Designing a minibinder against a RimJ/RimL family N-acetyltransferase

The site on this target, a RimJ/RimL family protein N-acetyltransferase from Pseudonocardiaceae, posed a problem of mixed chemistry. Its strands carried acidic, basic and aliphatic side chains close together, while a proline-containing loop offered both nonpolar rings and polar backbone. A binder had to cover the hydrocarbon without stranding polar groups away from water. All structures and binding effects described here came from computation, and only experiments could confirm them.

Target sequence: MIVLRKVDDAAVERLLDLAVADADPADVMPPGWTADRPDEFRDFYRGFQDDAYEIVRDDRTVGMIRLTAEGETGIWVARRARGDGVGLAALRRVIEQAPRRGVTTIVADTTTGNTAALTVLRKAGATLDVDGARVLARITVPVGTVPAESPPDSPEPPPTRLDGGVGT

Starting minibinder, 69 residues: MTVEEKKLLRFTKMFLKFNGGDPDDLEELEFRFKEAVAKGKSYSQLFDFLDEFASKFSPDFADQMNLQF

Computed backbone of the complex, before any changes:
Amino acid sequence: MIVLRKVDDAAVERLLDLAVADADPADVMPPGWTADRPDEFRDFYRGFQDDAYEIVRDDRTVGMIRLTAEGETGIWVARRARGDGVGLAALRRVIEQAPRRGVTTIVADTTTGNTAALTVLRKAGATLDVDGARVLARITVPVGTVPAESPPDSPEPPPTRLDGGVGT
Amino acid sequence: MTVEEKKLLRFTKMFLKFNGGDPDDLEELEFRFKEAVAKGKSYSQLFDFLDEFASKFSPDFADQMNLQF
Repeated sequence: MIVLRKVDDAAVERLLDLAVADADPADVMPPGWTADRPDEFRDFYRGFQDDAYEIVRDDRTVGMIRLTAEGETGIWVARRARGDGVGLAALRRVIEQAPRRGVTTIVADTTTGNTAALTVLRKAGATLDVDGARVLARITVPVGTVPAESPPDSPEPPPTRLDGGVGT
Repeated sequence: MTVEEKKLLRFTKMFLKFNGGDPDDLEELEFRFKEAVAKGKSYSQLFDFLDEFASKFSPDFADQMNLQF
């Protein structure tokens, strides 16, 4: 089962170790970073500590997902954990948390060639706007009362509080 | 600027830093990018500008940015 854990200083070290061992540099950092610059990784993820989560599967860190205060989301999953629904499960949990953060629209960007990202985004209910080779994804987050402390231990259909992205 | 435009600019600045860009390069990038935004360039046009600018420092920008999500 997938759980999101807020990134603290120890989590940054676990994510760095995972990134070096089982991810491509371009998946885990802005372009141009290499593993021989670990302090840049630490500085980048420490700047996201209020916005970043470890993705934990069976007590193992398998990736990272972020949601900024402005609603930007990004994700990476270790090579060996890809293809197991980890990305979608993590994104759904971020959507559940977004109202607590005051986020009404989640935004991601990807490319027409990133089939894995497009699949995850479509399944999460994103509206996709194609502009050349780029794709802008927007997920409208329900407005209103959030459930007080809801444990997310089962997969379920998305709840409907404010349905603003489908059919209308 | 939109959220996605701010991300593009931030990530491109980091690319420049990783590939030898100095503070003057970052300032020029930011100025020209904001100018393009103000002129109403589409997201794809903004990306193409960033790719052209960043490619002066390393040719890998667009390929690596295409792997991001």

Each variant was made from the best design so far, called the template, and compared with it. Mutations were always in the binder, and the partners they touched belonged to the target.

The first variant combined Leu8 to Lys with Phe18 to Thr, both in helix 1. Leu8 had no steady partner, whereas Phe18 lay against target Pro31, Gly32, Trp33 and Glu40 and made a backbone hydrogen bond to Arg37. Predicted affinity was lower. No reliable binding pose emerged; losing the aromatic ring was a plausible cause, but the two mutations could not be separated.

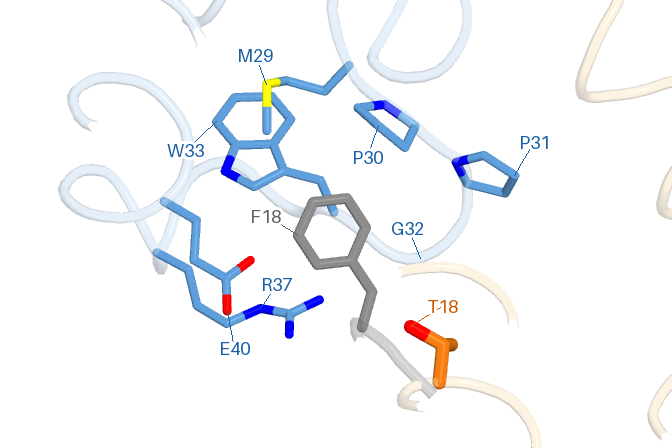
Phe18 to Thr near target Pro31, Trp33 and Glu40, with the old side chain gray, the new one orange and target residues blue. Here and below, any dashes link polar atoms that lie close in one sampled model; a bond that most other predictions lack is treated as absent in the text.

Ser44 to Val changed a helix 3 residue that rested against target Asp131 and hydrogen-bonded to it through the backbone. The calculation disfavored this variant and could not place it confidently. A branched, nonpolar group may have fitted poorly beside the carboxylate.

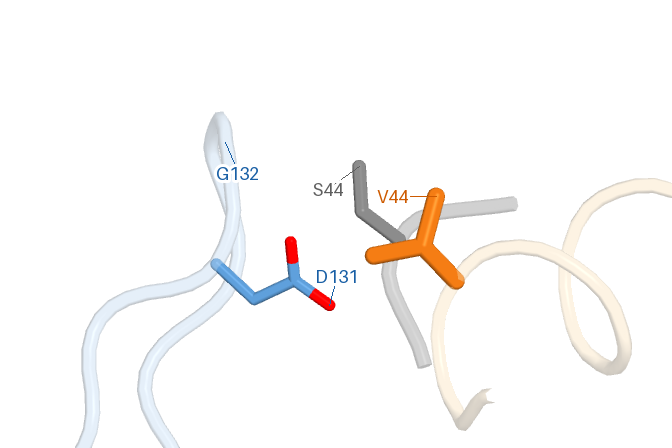
Ser44 to Val beside target Asp131 and Gly132.

In helix 4, Leu67 to Asn replaced a side chain that only grazed target Ala26, Asp27 and Asn114. Predicted affinity rose, and this variant became the template. Asn67 made a backbone hydrogen bond to Asn114. Elsewhere, binder Ser44 gained a hydrogen bond to Asp131, while binder Phe69 lost its backbone pairing with Ile75. A polar residue perhaps suited a position where leucine buried little surface.

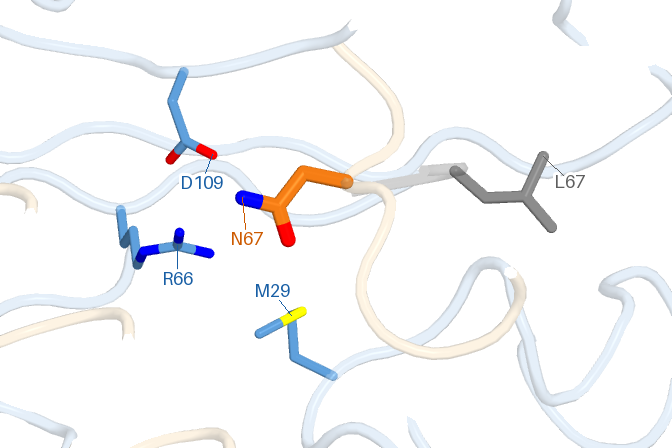
Leu67 to Asn, with the old binder laid onto the new pose and target Met29, Arg66 and Asp109 shown.

Next door, Asn66 to Thr altered a residue that hydrogen-bonded to target Arg134. This was strongly disfavored by the calculation, and no dependable complex was obtained. Threonine is also polar, but its hydroxyl probably could not reach as far as the amide oxygen had.

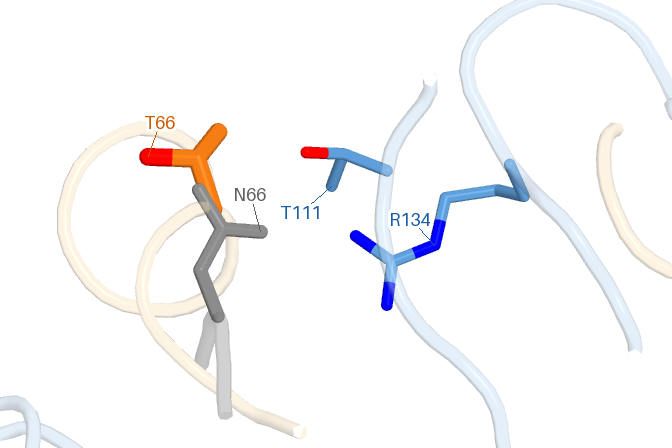
Asn66 to Thr with target Thr111 and Arg134.

Val3 to Asp lay near the start of helix 1, where valine nestled against target Glu70, Glu72 and Val107. Predicted affinity fell sharply. The pose was uncertain, but repulsion between the new carboxylate and the two glutamates was a likely contributor.

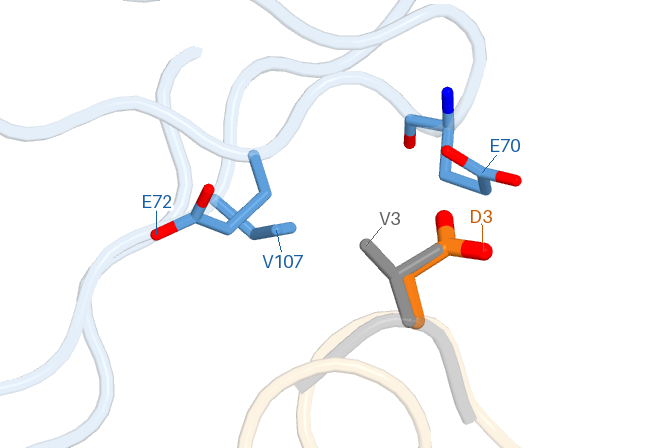
Val3 to Asp among target Glu70, Glu72 and Val107.

Ser44 to Arg replaced a serine that now bonded to target Asp131 through both side chain and backbone. The variant was disfavored by the calculation and had no well-defined pose. Although arginine can pair with aspartate, this result and the valine result suggested that the position needed something small.

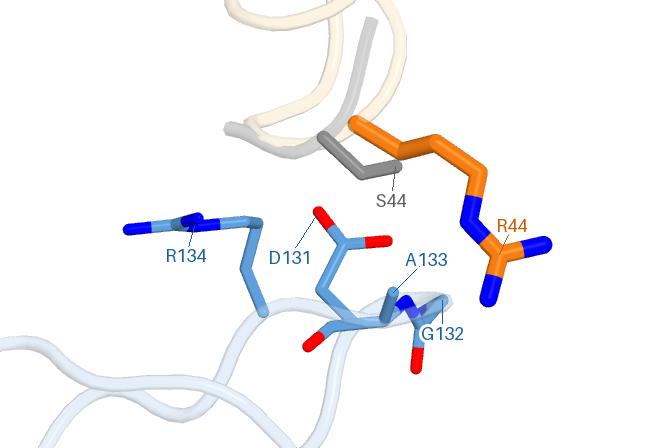
Ser44 to Arg, laid onto the earlier design's pose, near target Asp131, Gly132 and Arg134.

Val3 to Tyr put an aromatic ring where valine met target Glu70, Glu72 and Val107. Predicted affinity was much lower, with no convincing placement of the binder. Since tyrosine is neutral, charge could not be the only concern here, and shape probably mattered too.

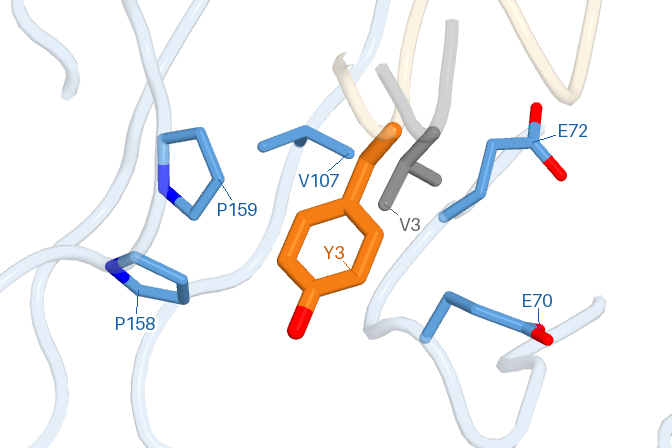
Val3 to Tyr with target Glu70, Glu72, Val107, Pro158 and Pro159.

Glu4 to Arg and Phe18 to Val came together in helix 1. Glu4 touched target Leu136, and Phe18 spread across Pro30 through Trp33, Arg37 and Glu40. The calculation disfavored the pair. Arg4 kept Leu136 and formed a salt bridge with Asp109, while Val18 retained only Glu40 and the backbone bond to Arg37. Binder Arg10 gained a salt bridge to Asp51, but binder Tyr43 lost its contacts with Asp109 and Asp131. Either uncovering the loop or disturbing Tyr43 could have outweighed the new charge pairs.

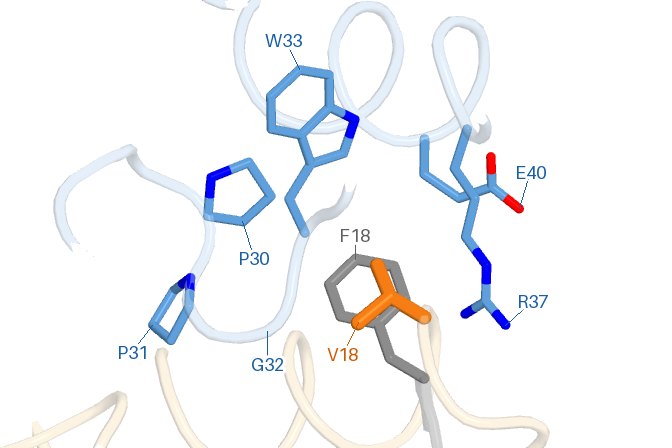
Phe18 to Val beside target Pro30 through Trp33, Arg37 and Glu40.

Tyr43 to Asp changed a helix 3 residue that lay on target Asp109, Arg134 and Leu136, hydrogen-bonding to Asp109 and, through its backbone, to Asp131. A large drop in predicted affinity followed. No trustworthy pose remained, presumably because a broad packing surface had given way to a negative charge near two aspartates.

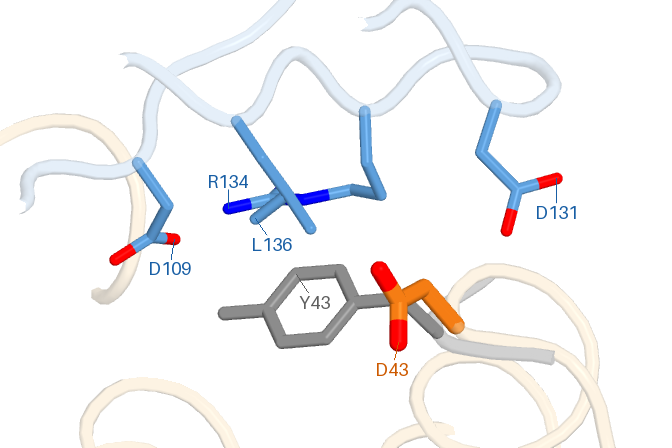
Tyr43 to Asp, laid onto the earlier design's pose, with target Asp109, Asp131, Arg134 and Leu136.

Another variant joined Asp63 to Trp, in helix 4, with Gln68 to His, in the tail. Asp63 had no consistent contact, while Gln68 touched target Asp27 and Trp76 and paired its backbone with that of Ile75. Predicted affinity declined. With the binding geometry unresolved, the contacts did not reveal which mutation was responsible.

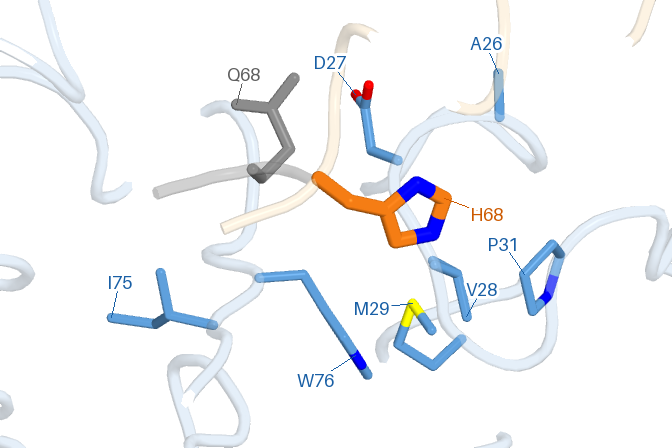
Gln68 to His, laid onto the earlier design's pose, near target Asp27, Ile75 and Trp76.

Phe47 to Glu replaced a helix 3 ring that leaned on target Arg134. The calculation heavily disfavored it and settled on no clear pose. A salt bridge was conceivable, but arginine also packs well against aromatic faces, and that interaction seemed to be the more useful one here.

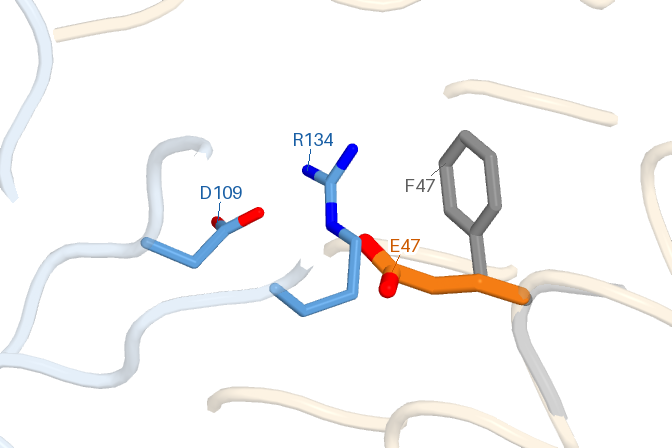
Phe47 to Glu, laid onto the earlier design's pose, beside target Asp109 and Arg134.

Tyr43 to Glu brought a longer acid to the position covering target Asp109, Arg134 and Leu136. Predicted affinity was far lower, and the complex could not be modelled reliably. The extra methylene apparently neither replaced the ring nor relieved the repulsion.

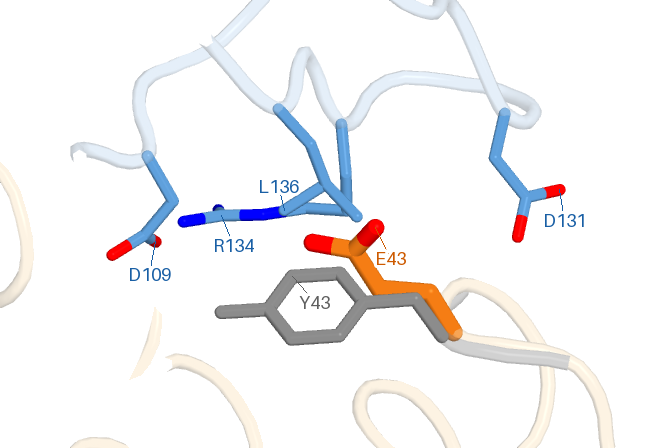
Tyr43 to Glu, laid onto the earlier design's pose, with target Asp109, Asp131, Arg134 and Leu136.

Val3 to Phe revisited the contact with target Glu70, Glu72 and Val107. It was disfavored by the calculation, though less severely than aspartate or tyrosine. Its placement was again doubtful. Hydrophobicity alone did not suffice, which suggested that valine's compact shape mattered.

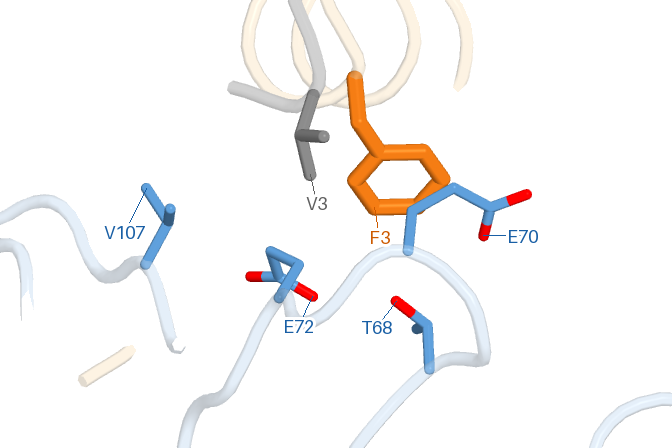
Val3 to Phe among target Thr68, Glu70, Glu72 and Val107.

Phe18 to Glu exchanged the ring lying across target Pro30 through Trp33, Arg37 and Glu40 for a carboxylate. Predicted affinity dropped steeply, leaving no credible pose. Glutamate probably covered the loop poorly and was repelled by Glu40.

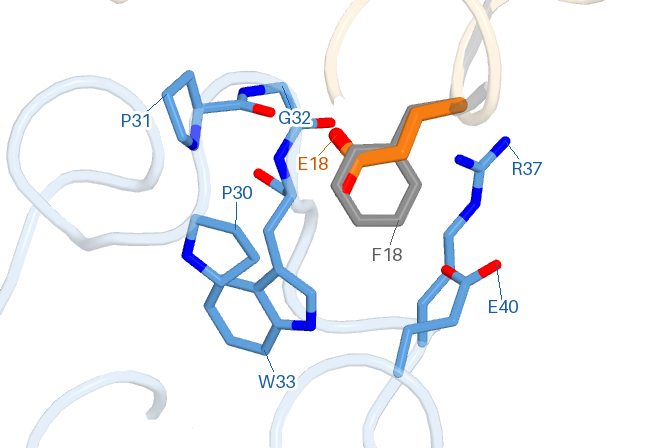
Phe18 to Glu, laid onto the earlier design's pose, near target Pro31, Trp33, Arg37 and Glu40.

Phe18 to Trp presented a larger ring to those same target residues. Predicted affinity was essentially unchanged, so the template kept phenylalanine. Trp18 preserved the old contacts and added Met29, and binder Phe69 regained its backbone pairing with Ile75. Either aromatic ring appeared to cover the patch adequately.

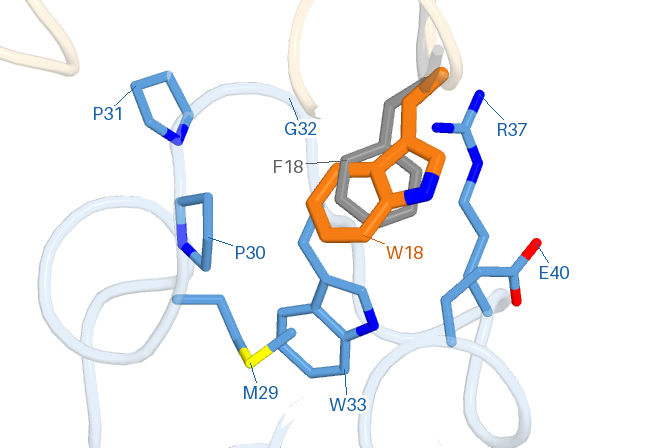
Phe18 to Trp with target Met29 through Trp33, Arg37 and Glu40.

Tyr43 to Phe removed just the hydroxyl that bonded to target Asp109. The calculation favored this variant, which became the template. Phe43 still lay on Asp109, Arg134 and Leu136 and kept its backbone bond to Asp131, although binder Ser44 lost its side-chain bond to that aspartate. Together with the acidic substitutions, this pointed to the ring as the valuable part. The hydroxyl may not have repaid the cost of leaving water.

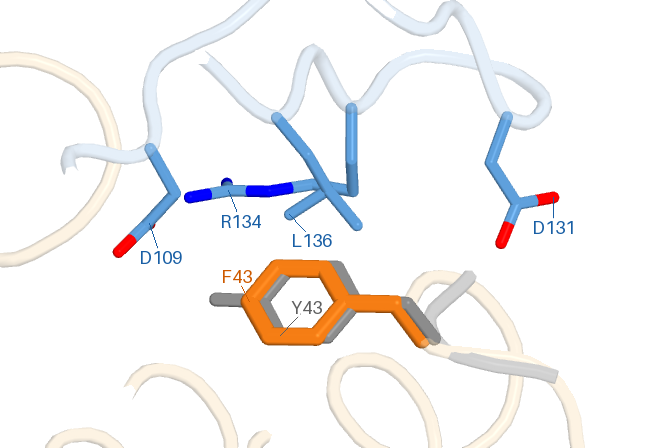
Tyr43 to Phe against target Asp109, Asp131, Arg134 and Leu136.

Glu4 to Leu was then combined with Gln64 to Trp. In this template Glu4 touched target Val107 and Leu136 and formed a salt bridge with Arg138. Gln64, in helix 4, touched Ala26 and Gly32 and bonded to the Gly32 backbone. Predicted affinity was much higher, and both mutations were carried forward. Leu4 gave up the salt bridge but covered Val107, Ala108, Asp109 and Leu136. Trp64 rested against Ala26, Pro30 and Pro31, with hydrogen bonding to the backbone of Ala26 and Met29. Elsewhere, binder Met14 and Asp60 gained contacts, while binder Phe11 and Phe15 lost some. Better nonpolar burial was a likely explanation, though neither mutation could be credited alone.

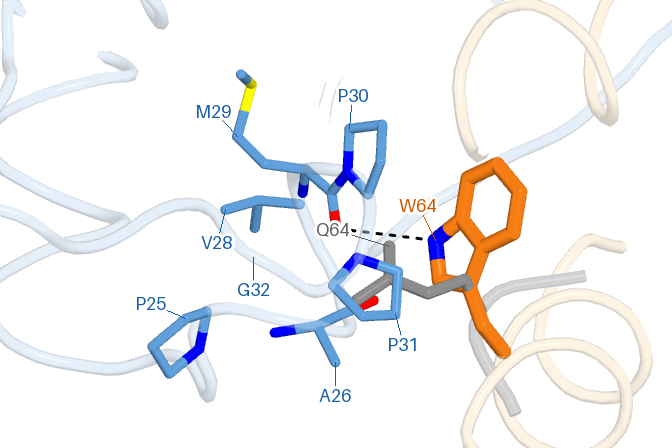
Gln64 to Trp beside target Ala26, Met29, Pro30, Pro31 and Gly32.

Lys6 to Arg changed the helix 1 residue that formed a salt bridge with target Glu70. The calculation showed no clear preference, and lysine stayed. Arg6 made the same bridge, suggesting that either positive group served.

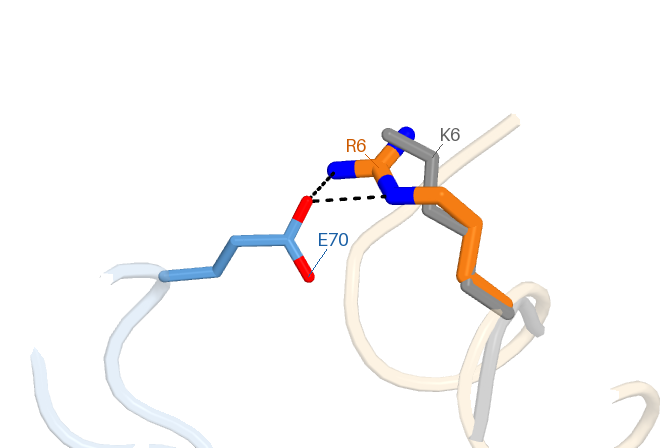
Lys6 to Arg with target Glu70.

The best design overall therefore carried Glu4 to Leu, Tyr43 to Phe, Gln64 to Trp and Leu67 to Asn. Its predicted affinity was far higher than that of the start, and its interface was modelled with confidence.

Final sequence: MTVLEKKLLRFTKMFLKFNGGDPDDLEELEFRFKEAVAKGKSFSQLFDFLDEFASKFSPDFADWMNNQF

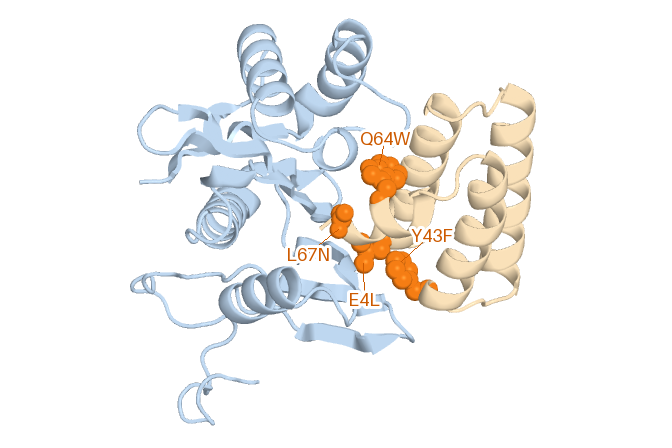
The whole final complex, with the target pale blue, the binder pale orange and side chains that differ from the start as orange spheres.

Against this target, the predictions favored aromatic binder residues at the main packing sites: Phe or Trp at 18 over the target's proline-containing loop, Phe at 43 on its strands, and Phe at 47 against its Arg134. They also favored binder Leu4 and Trp64 as a pair, compact Val3, small Ser44 beside target Asp131, and asparagine at 66 and 67. Lys and Arg served equally at 6, opposite target Glu70. Binder Phe69 sat among target Ile75, Ala117, Val120 and Leu121, but was never varied.

The changes to avoid, according to the predictions, were acids at binder positions 3, 18, 43 and 47, aromatic bulk at 3, larger side chains at 44, and threonine at 66. Even on this well-charged surface, close-fitting nonpolar contacts supported by hydrogen bonds were generally favored over added charge.